The starting design is an antibody Fv, with each chain numbered sequentially, set against a DksA C4-type domain-containing protein from an unclassified Mycobacterium. All structures here are computed, and the effects of sequence changes are inferred from those predictions rather than measured.

Target: MRRIPDGWGRWVSHDAGWYPIVANLDERLAAIDPDYVVHQVKEKFGALRYYCAPRDDPSTALREAFRDIIDEAERMSAITCERCGEPGMLHRRSHWRKTLCASCAETLHYTPIPVRDDR

Starting design: VH: QVQLQQSAAELARPGASVKMSCKASGYSFRSLAVHWVKQRPGQGLEWIGYIMPYYDDTEYNQNFKDKTTLTADKSSSTAYMQLNSLTSEDSAVYYCARLDQSGYLAYWGQGTLVTVSA VL: DIVLTQSPASLAVSLGQRATISCRASESLTGSGGNYLNWFQQTPGQPPKLLIYGASNLQSGVPARFSGSGSGTDFSLNIHPMEEDDTAMYFCQQINGQRVTFGGGTKLEIK

The heavy chain makes most of the contacts. In CDR-H2, heavy Tyr50, Met52 and Tyr55 gather around target Tyr51 on a strand, while heavy Asp57 and Glu59 form salt bridges with target Arg49 and Lys42. Heavy Tyr54 reaches a target helix, CDR-H3 lies by target His39, and light CDR-L3 meets target Arg10, Gln40 and Tyr51.

Q: Light Tyr36 in CDR-L1 grazes target Gly7, and light Ile95 in CDR-L3 has no lasting target contact. What happens to binding with light Y36M/I95S?

A: Predicted binding improves. Neither new residue holds onto the target. Heavy Asp57 now packs against target Tyr51 and light Gln98 leaves it, but the contacts do not clearly explain the gain. Both mutations carry forward into the best design so far.

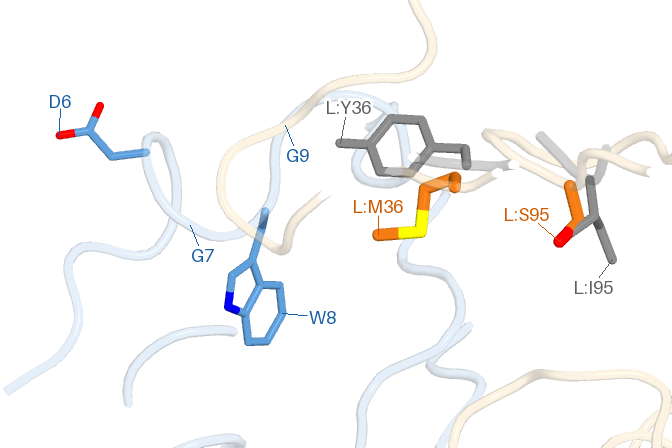
Light Y36M/I95S near target Asp6, Gly7, Trp8 and Gly9, with old side chains gray, new ones orange and target residues blue. Each close-up shows one of several predicted models, with close polar atoms joined by dashes; the description keeps to bonds found in a majority of the models.

Q: Heavy Met52 and Tyr55 rest on target Tyr51, and heavy Tyr54 packs against target Arg67 and Ile70 while hydrogen bonding to Asp71. Does heavy M52N/Y54Q/Y55M leave affinity intact?

A: No, predicted affinity drops sharply, and the model finds no reliable placement. Losing two aromatic rings together probably strips away too much packing surface, along with their hydrogen bonds.

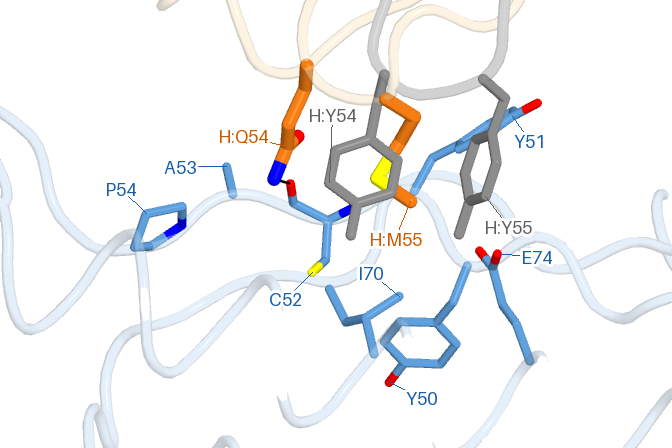
Heavy Y54Q/Y55M with target Tyr50, Tyr51, Ile70 and Glu74.

Q: In CDR-H3, heavy Asp100 brushes target His39, and heavy Gln101 hydrogen bonds to the backbone of target Asp35, Ala53 and Pro54. Light Asn96 lies against target Arg10. Should heavy D100S/Q101N with light N96L bind worse than the best design so far?

A: Yes, it is expected to bind far worse. Heavy Ser100 and light Leu96 keep similar contacts, but heavy Asn101 retains only the Pro54 bond of those three. Asparagine, one carbon shorter, may be unable to span the site.

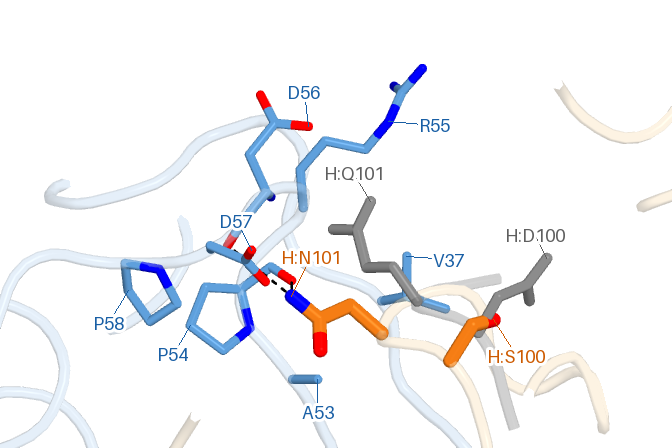
Heavy D100S/Q101N beside target Val37, Ala53, Pro54 and Arg55.

Q: Heavy Tyr54 sits on the target helix, and the backbone of heavy Gly103 hydrogen bonds to target His39. Is heavy Y54D/G103S worse at binding?

A: Yes, the prediction is much worse. The binder docks differently, and neither new residue keeps a steady contact. Aspartate cannot replace the ring's packing and may be repelled by target Asp71, though the serine could also contribute.

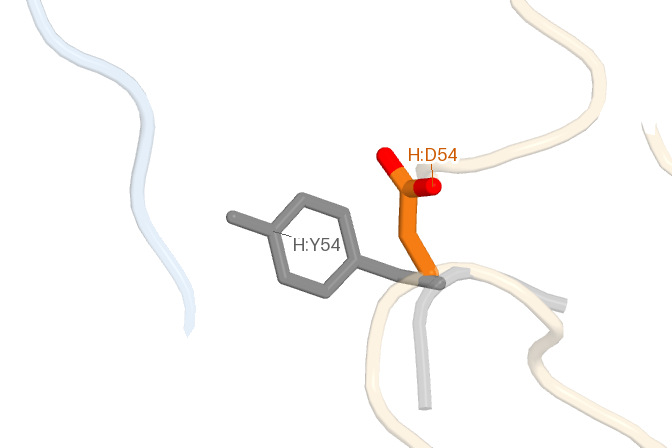
Heavy Y54D, with the old binder overlaid on the variant's pose and no target residue close enough to draw.

Q: Heavy Leu32 in CDR-H1 skims target His39 and Ala53, heavy Asp57 pairs with target Arg49, and light Gly97 just reaches target Arg10 and Gln40. Is heavy L32P/D57H with light G97L predicted to bind more strongly?

A: No, it appears far weaker, with no dependable pose. Histidine removes a negative charge that suits target Arg49 and Lys44, and proline may distort CDR-H1, but neither effect is isolated.

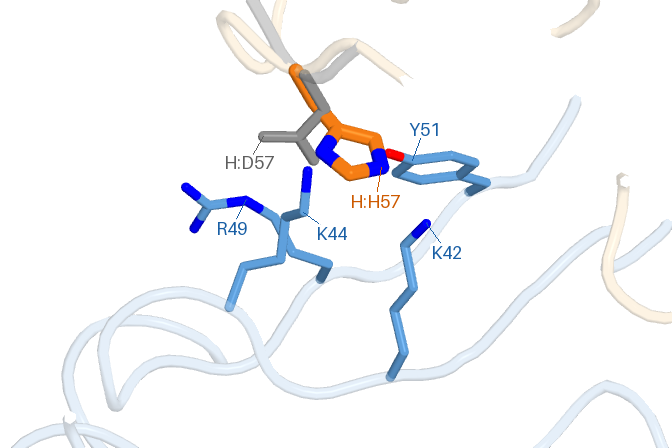
Heavy D57H overlaid on the earlier pose, by target Lys42, Lys44, Arg49 and Tyr51.

Q: Heavy Gly103 bonds to target His39, and light Gln98 packs against target Gln40. What happens with heavy G103R and light Q98Y?

A: Binding probably deteriorates severely, and the complex cannot be placed with confidence. Both replacements are bulkier and may crowd this target strand.

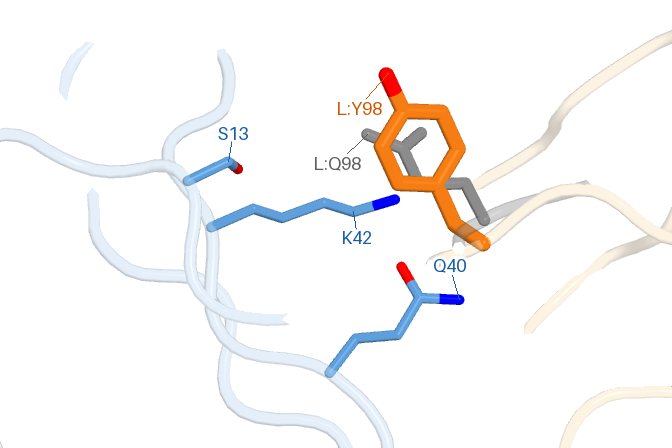
Light Q98Y overlaid on the earlier pose, by target Ser13, Gln40 and Lys42.

Q: Light Glu27 makes no steady target contact, while light Gly97 and Gln98 lie by target Gln40. Does light E27W/G97L/Q98L preserve affinity?

A: No, computed affinity falls steeply. Light Trp27 finds no partner, although the leucines pack against target Trp11, Gln40 and Tyr51. Heavy Asp57 loses its packing on target Tyr51, and heavy Gln101 its bond to target Ala53. The added hydrophobic contact may come at the expense of the heavy chain's fit.

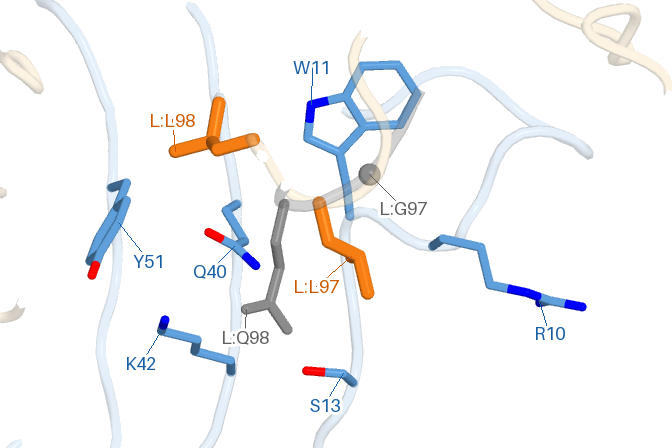
Light G97L/Q98L among target Arg10, Trp11, Gln40 and Tyr51.

Q: Heavy Gly26 has no regular target contact, and light Gly97 lightly touches target Arg10 and Gln40. Should heavy G26S with light G97D bind worse?

A: Yes, far worse in the model, which settles on no trustworthy pose. The old contacts do not explain this. A nearby arginine seems no guarantee that aspartate will help.

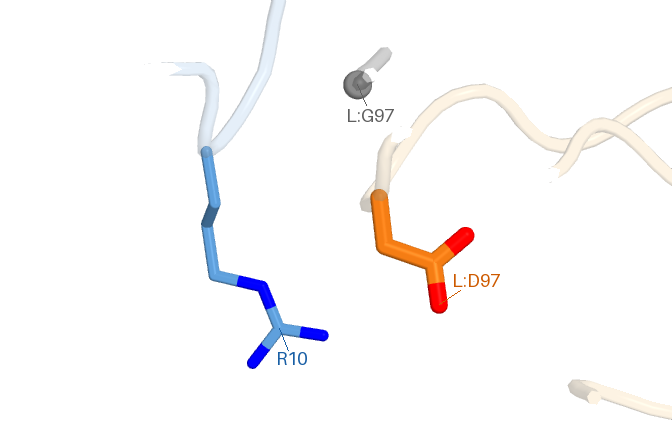
Light G97D near target Arg10.

Q: Heavy Tyr54 contacts the helix, heavy Tyr55 packs on target Arg49 and Tyr51, and heavy Leu99 rests on target His39. Is heavy Y54D/Y55R/L99E a poorer binder than the best design so far?

A: Yes, it is predicted to be worse. In a different pose, heavy Asp54 pairs with target Arg67, heavy Arg55 with target Asp71 and Glu74, and heavy Glu99 bonds to target Tyr51. However, heavy Arg55 also approaches the like-charged target Arg49. The salt bridges apparently do not repay the lost packing.

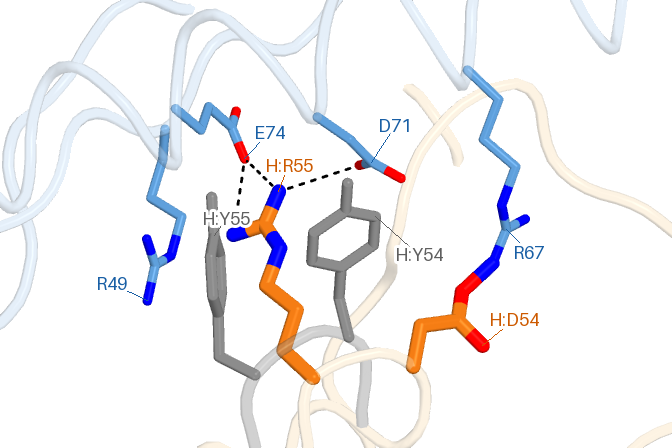
Heavy Y54D/Y55R with target Arg49, Arg67, Asp71 and Glu74, the old binder overlaid on the variant's pose.

Q: Heavy Gly26 has no steady partner, while heavy Tyr55 adds a bond to the backbone of target Tyr50 to its packing. Is heavy G26S/Y55D predicted to bind more strongly?

A: No, it appears much weaker. Heavy Ser26 gains nothing, and heavy Asp55 keeps only the contact with target Tyr51. The pose shifts, and heavy Tyr54 slips off target Ile70. Aspartate is probably too short to serve as the tyrosine did.

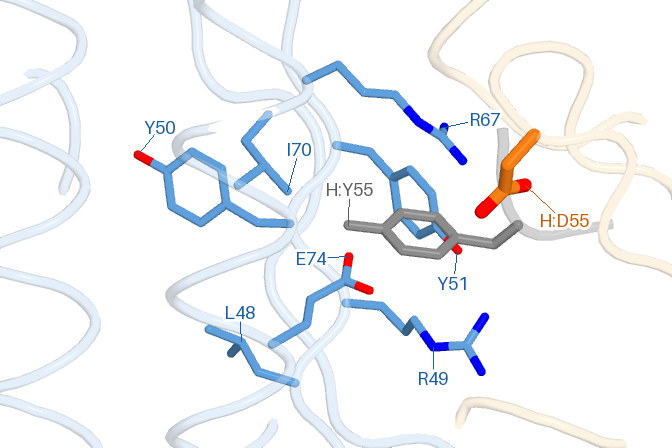
Heavy Y55D by target Arg49, Tyr50, Tyr51 and Glu74.

Q: Heavy Met52 packs on target Tyr51, light Asn96 meets target Arg10, and light Gly97 skims target Arg10 and Gln40. What happens with heavy M52Y and light N96L/G97N?

A: Binding probably improves. Heavy Tyr52 keeps the packing and adds a hydrogen bond to the backbone of target Cys52. Light Leu96 bonds through its backbone to target Trp11, which light Asn97 grazes and light Gln98 now packs against. Heavy Gly103 loses its bond to target His39. The new contacts plausibly outweigh that loss, though no single mutation can take the credit. All three carry forward into the best design so far.

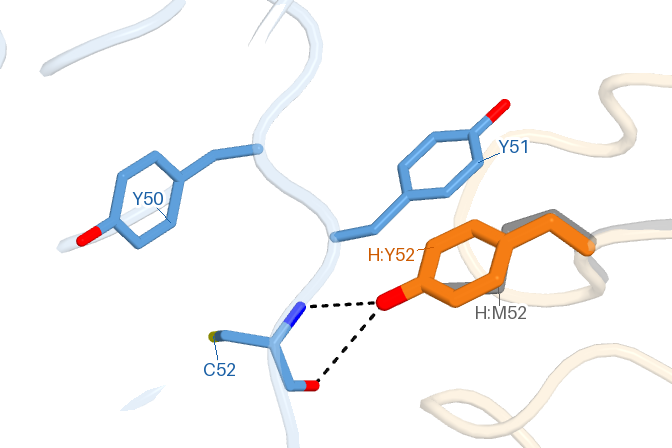
Heavy M52Y beside target Tyr50, Tyr51 and Cys52.

Q: Heavy Tyr27 now packs against target Pro58 and Arg63, while heavy Tyr52 and Tyr55 each bond to the target backbone. Does heavy Y27H/Y52F/Y55W leave affinity intact?

A: No, modelled affinity drops heavily, and no convincing pose emerges. All three positions stay aromatic but lose their hydroxyls, suggesting that ring shape and hydrogen bonding matter as well as aromaticity.

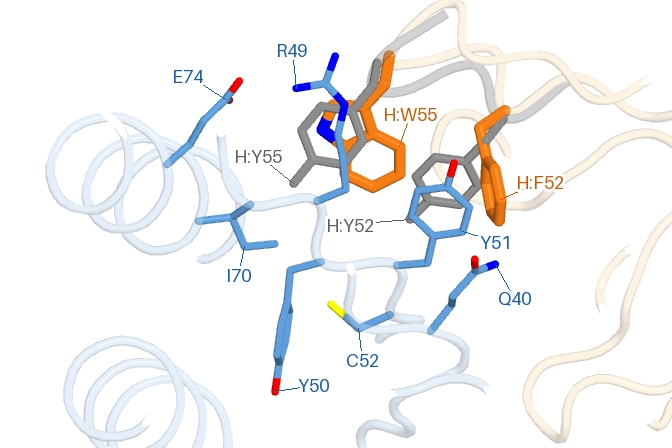
Heavy Y52F/Y55W overlaid on the earlier pose, by target Arg49, Tyr50, Tyr51 and Cys52.

Q: Heavy Leu32 brushes target His39 and Ala53. The backbones of heavy Thr58 and light Leu96 bond to target Lys44 and Trp11, respectively. Should heavy L32Y/T58P with light L96I bind worse?

A: Yes, it is expected to be worse. Heavy Tyr32 packs more fully and heavy Pro58 keeps its bond, but light Ile96 only grazes target Gly9. Heavy Gln101 also loses its bonds to target Asp35 and His39. These losses may outweigh the added packing.

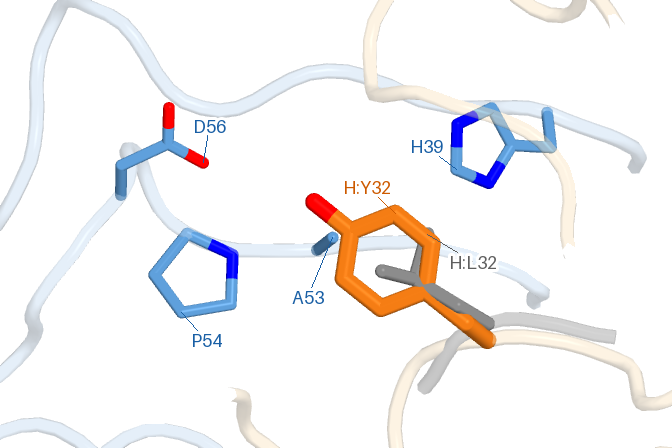
Heavy L32Y next to target His39, Ala53, Pro54 and Asp56.

Q: Heavy Tyr27 rests on target Pro58 and Arg63, and light Asn97 just touches target Trp11. Is heavy Y27E with light N97D worse at binding?

A: Yes, far worse by prediction, with no secure placement. Glutamate lacks a flat face to lay against proline, and this is another poor result involving aspartate at light 97. Either could be responsible.

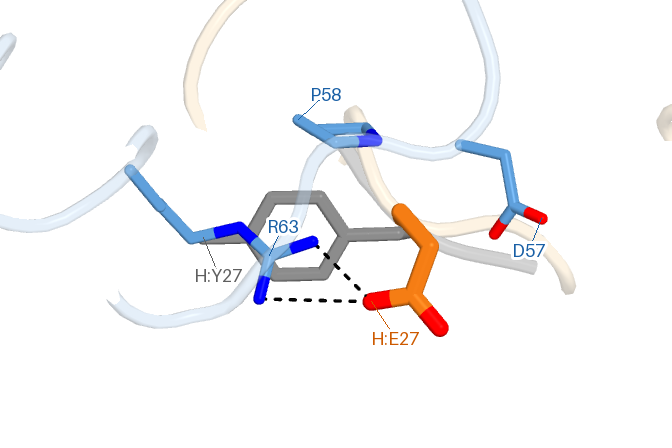
Heavy Y27E near target Asp57, Pro58 and Arg63.

The best design overall carries heavy M52Y and light Y36M/I95S/N96L/G97N. It has a confidently modelled interface and is predicted to bind better than the start.

Final design: VH: QVQLQQSAAELARPGASVKMSCKASGYSFRSLAVHWVKQRPGQGLEWIGYIYPYYDDTEYNQNFKDKTTLTADKSSSTAYMQLNSLTSEDSAVYYCARLDQSGYLAYWGQGTLVTVSA VL: DIVLTQSPASLAVSLGQRATISCRASESLTGSGGNMLNWFQQTPGQPPKLLIYGASNLQSGVPARFSGSGSGTDFSLNIHPMEEDDTAMYFCQQSLNQRVTFGGGTKLEIK

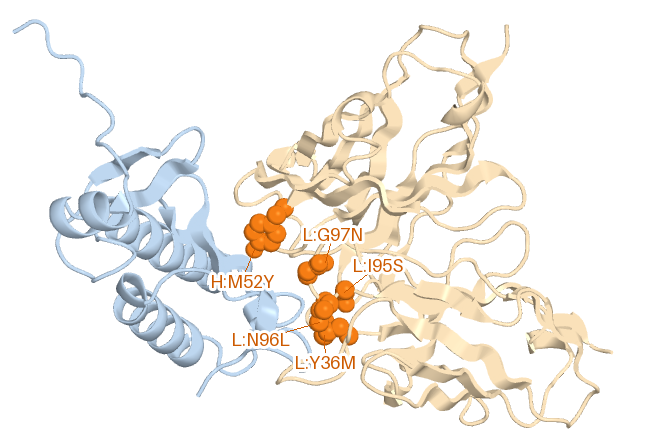
The final complex, with the target pale blue, the binder pale orange and side chains changed from the start as orange spheres.

Because mutations always came in groups, lessons about single positions are tentative. The predictions favor tyrosines at heavy 50, 52 and 55, surrounding target Tyr51 and offering hydrogen bonds, plus tyrosines at heavy 54 for the helix and heavy 27 for target Pro58 and Arg63. They favor aspartate at heavy 57 opposite target Arg49, and glutamine at heavy 101, long enough to reach several target backbone groups. In the light chain, Leu96 and Gln98 engage target Trp11 and Gln40, with neutral Asn97 between them.

The predictions argue against trading these tyrosines for charges or other rings, shortening heavy Gln101, enlarging heavy Gly103, or placing aspartate or leucine at light 97. This target appears to want aromatic packing combined with well-placed backbone hydrogen bonds.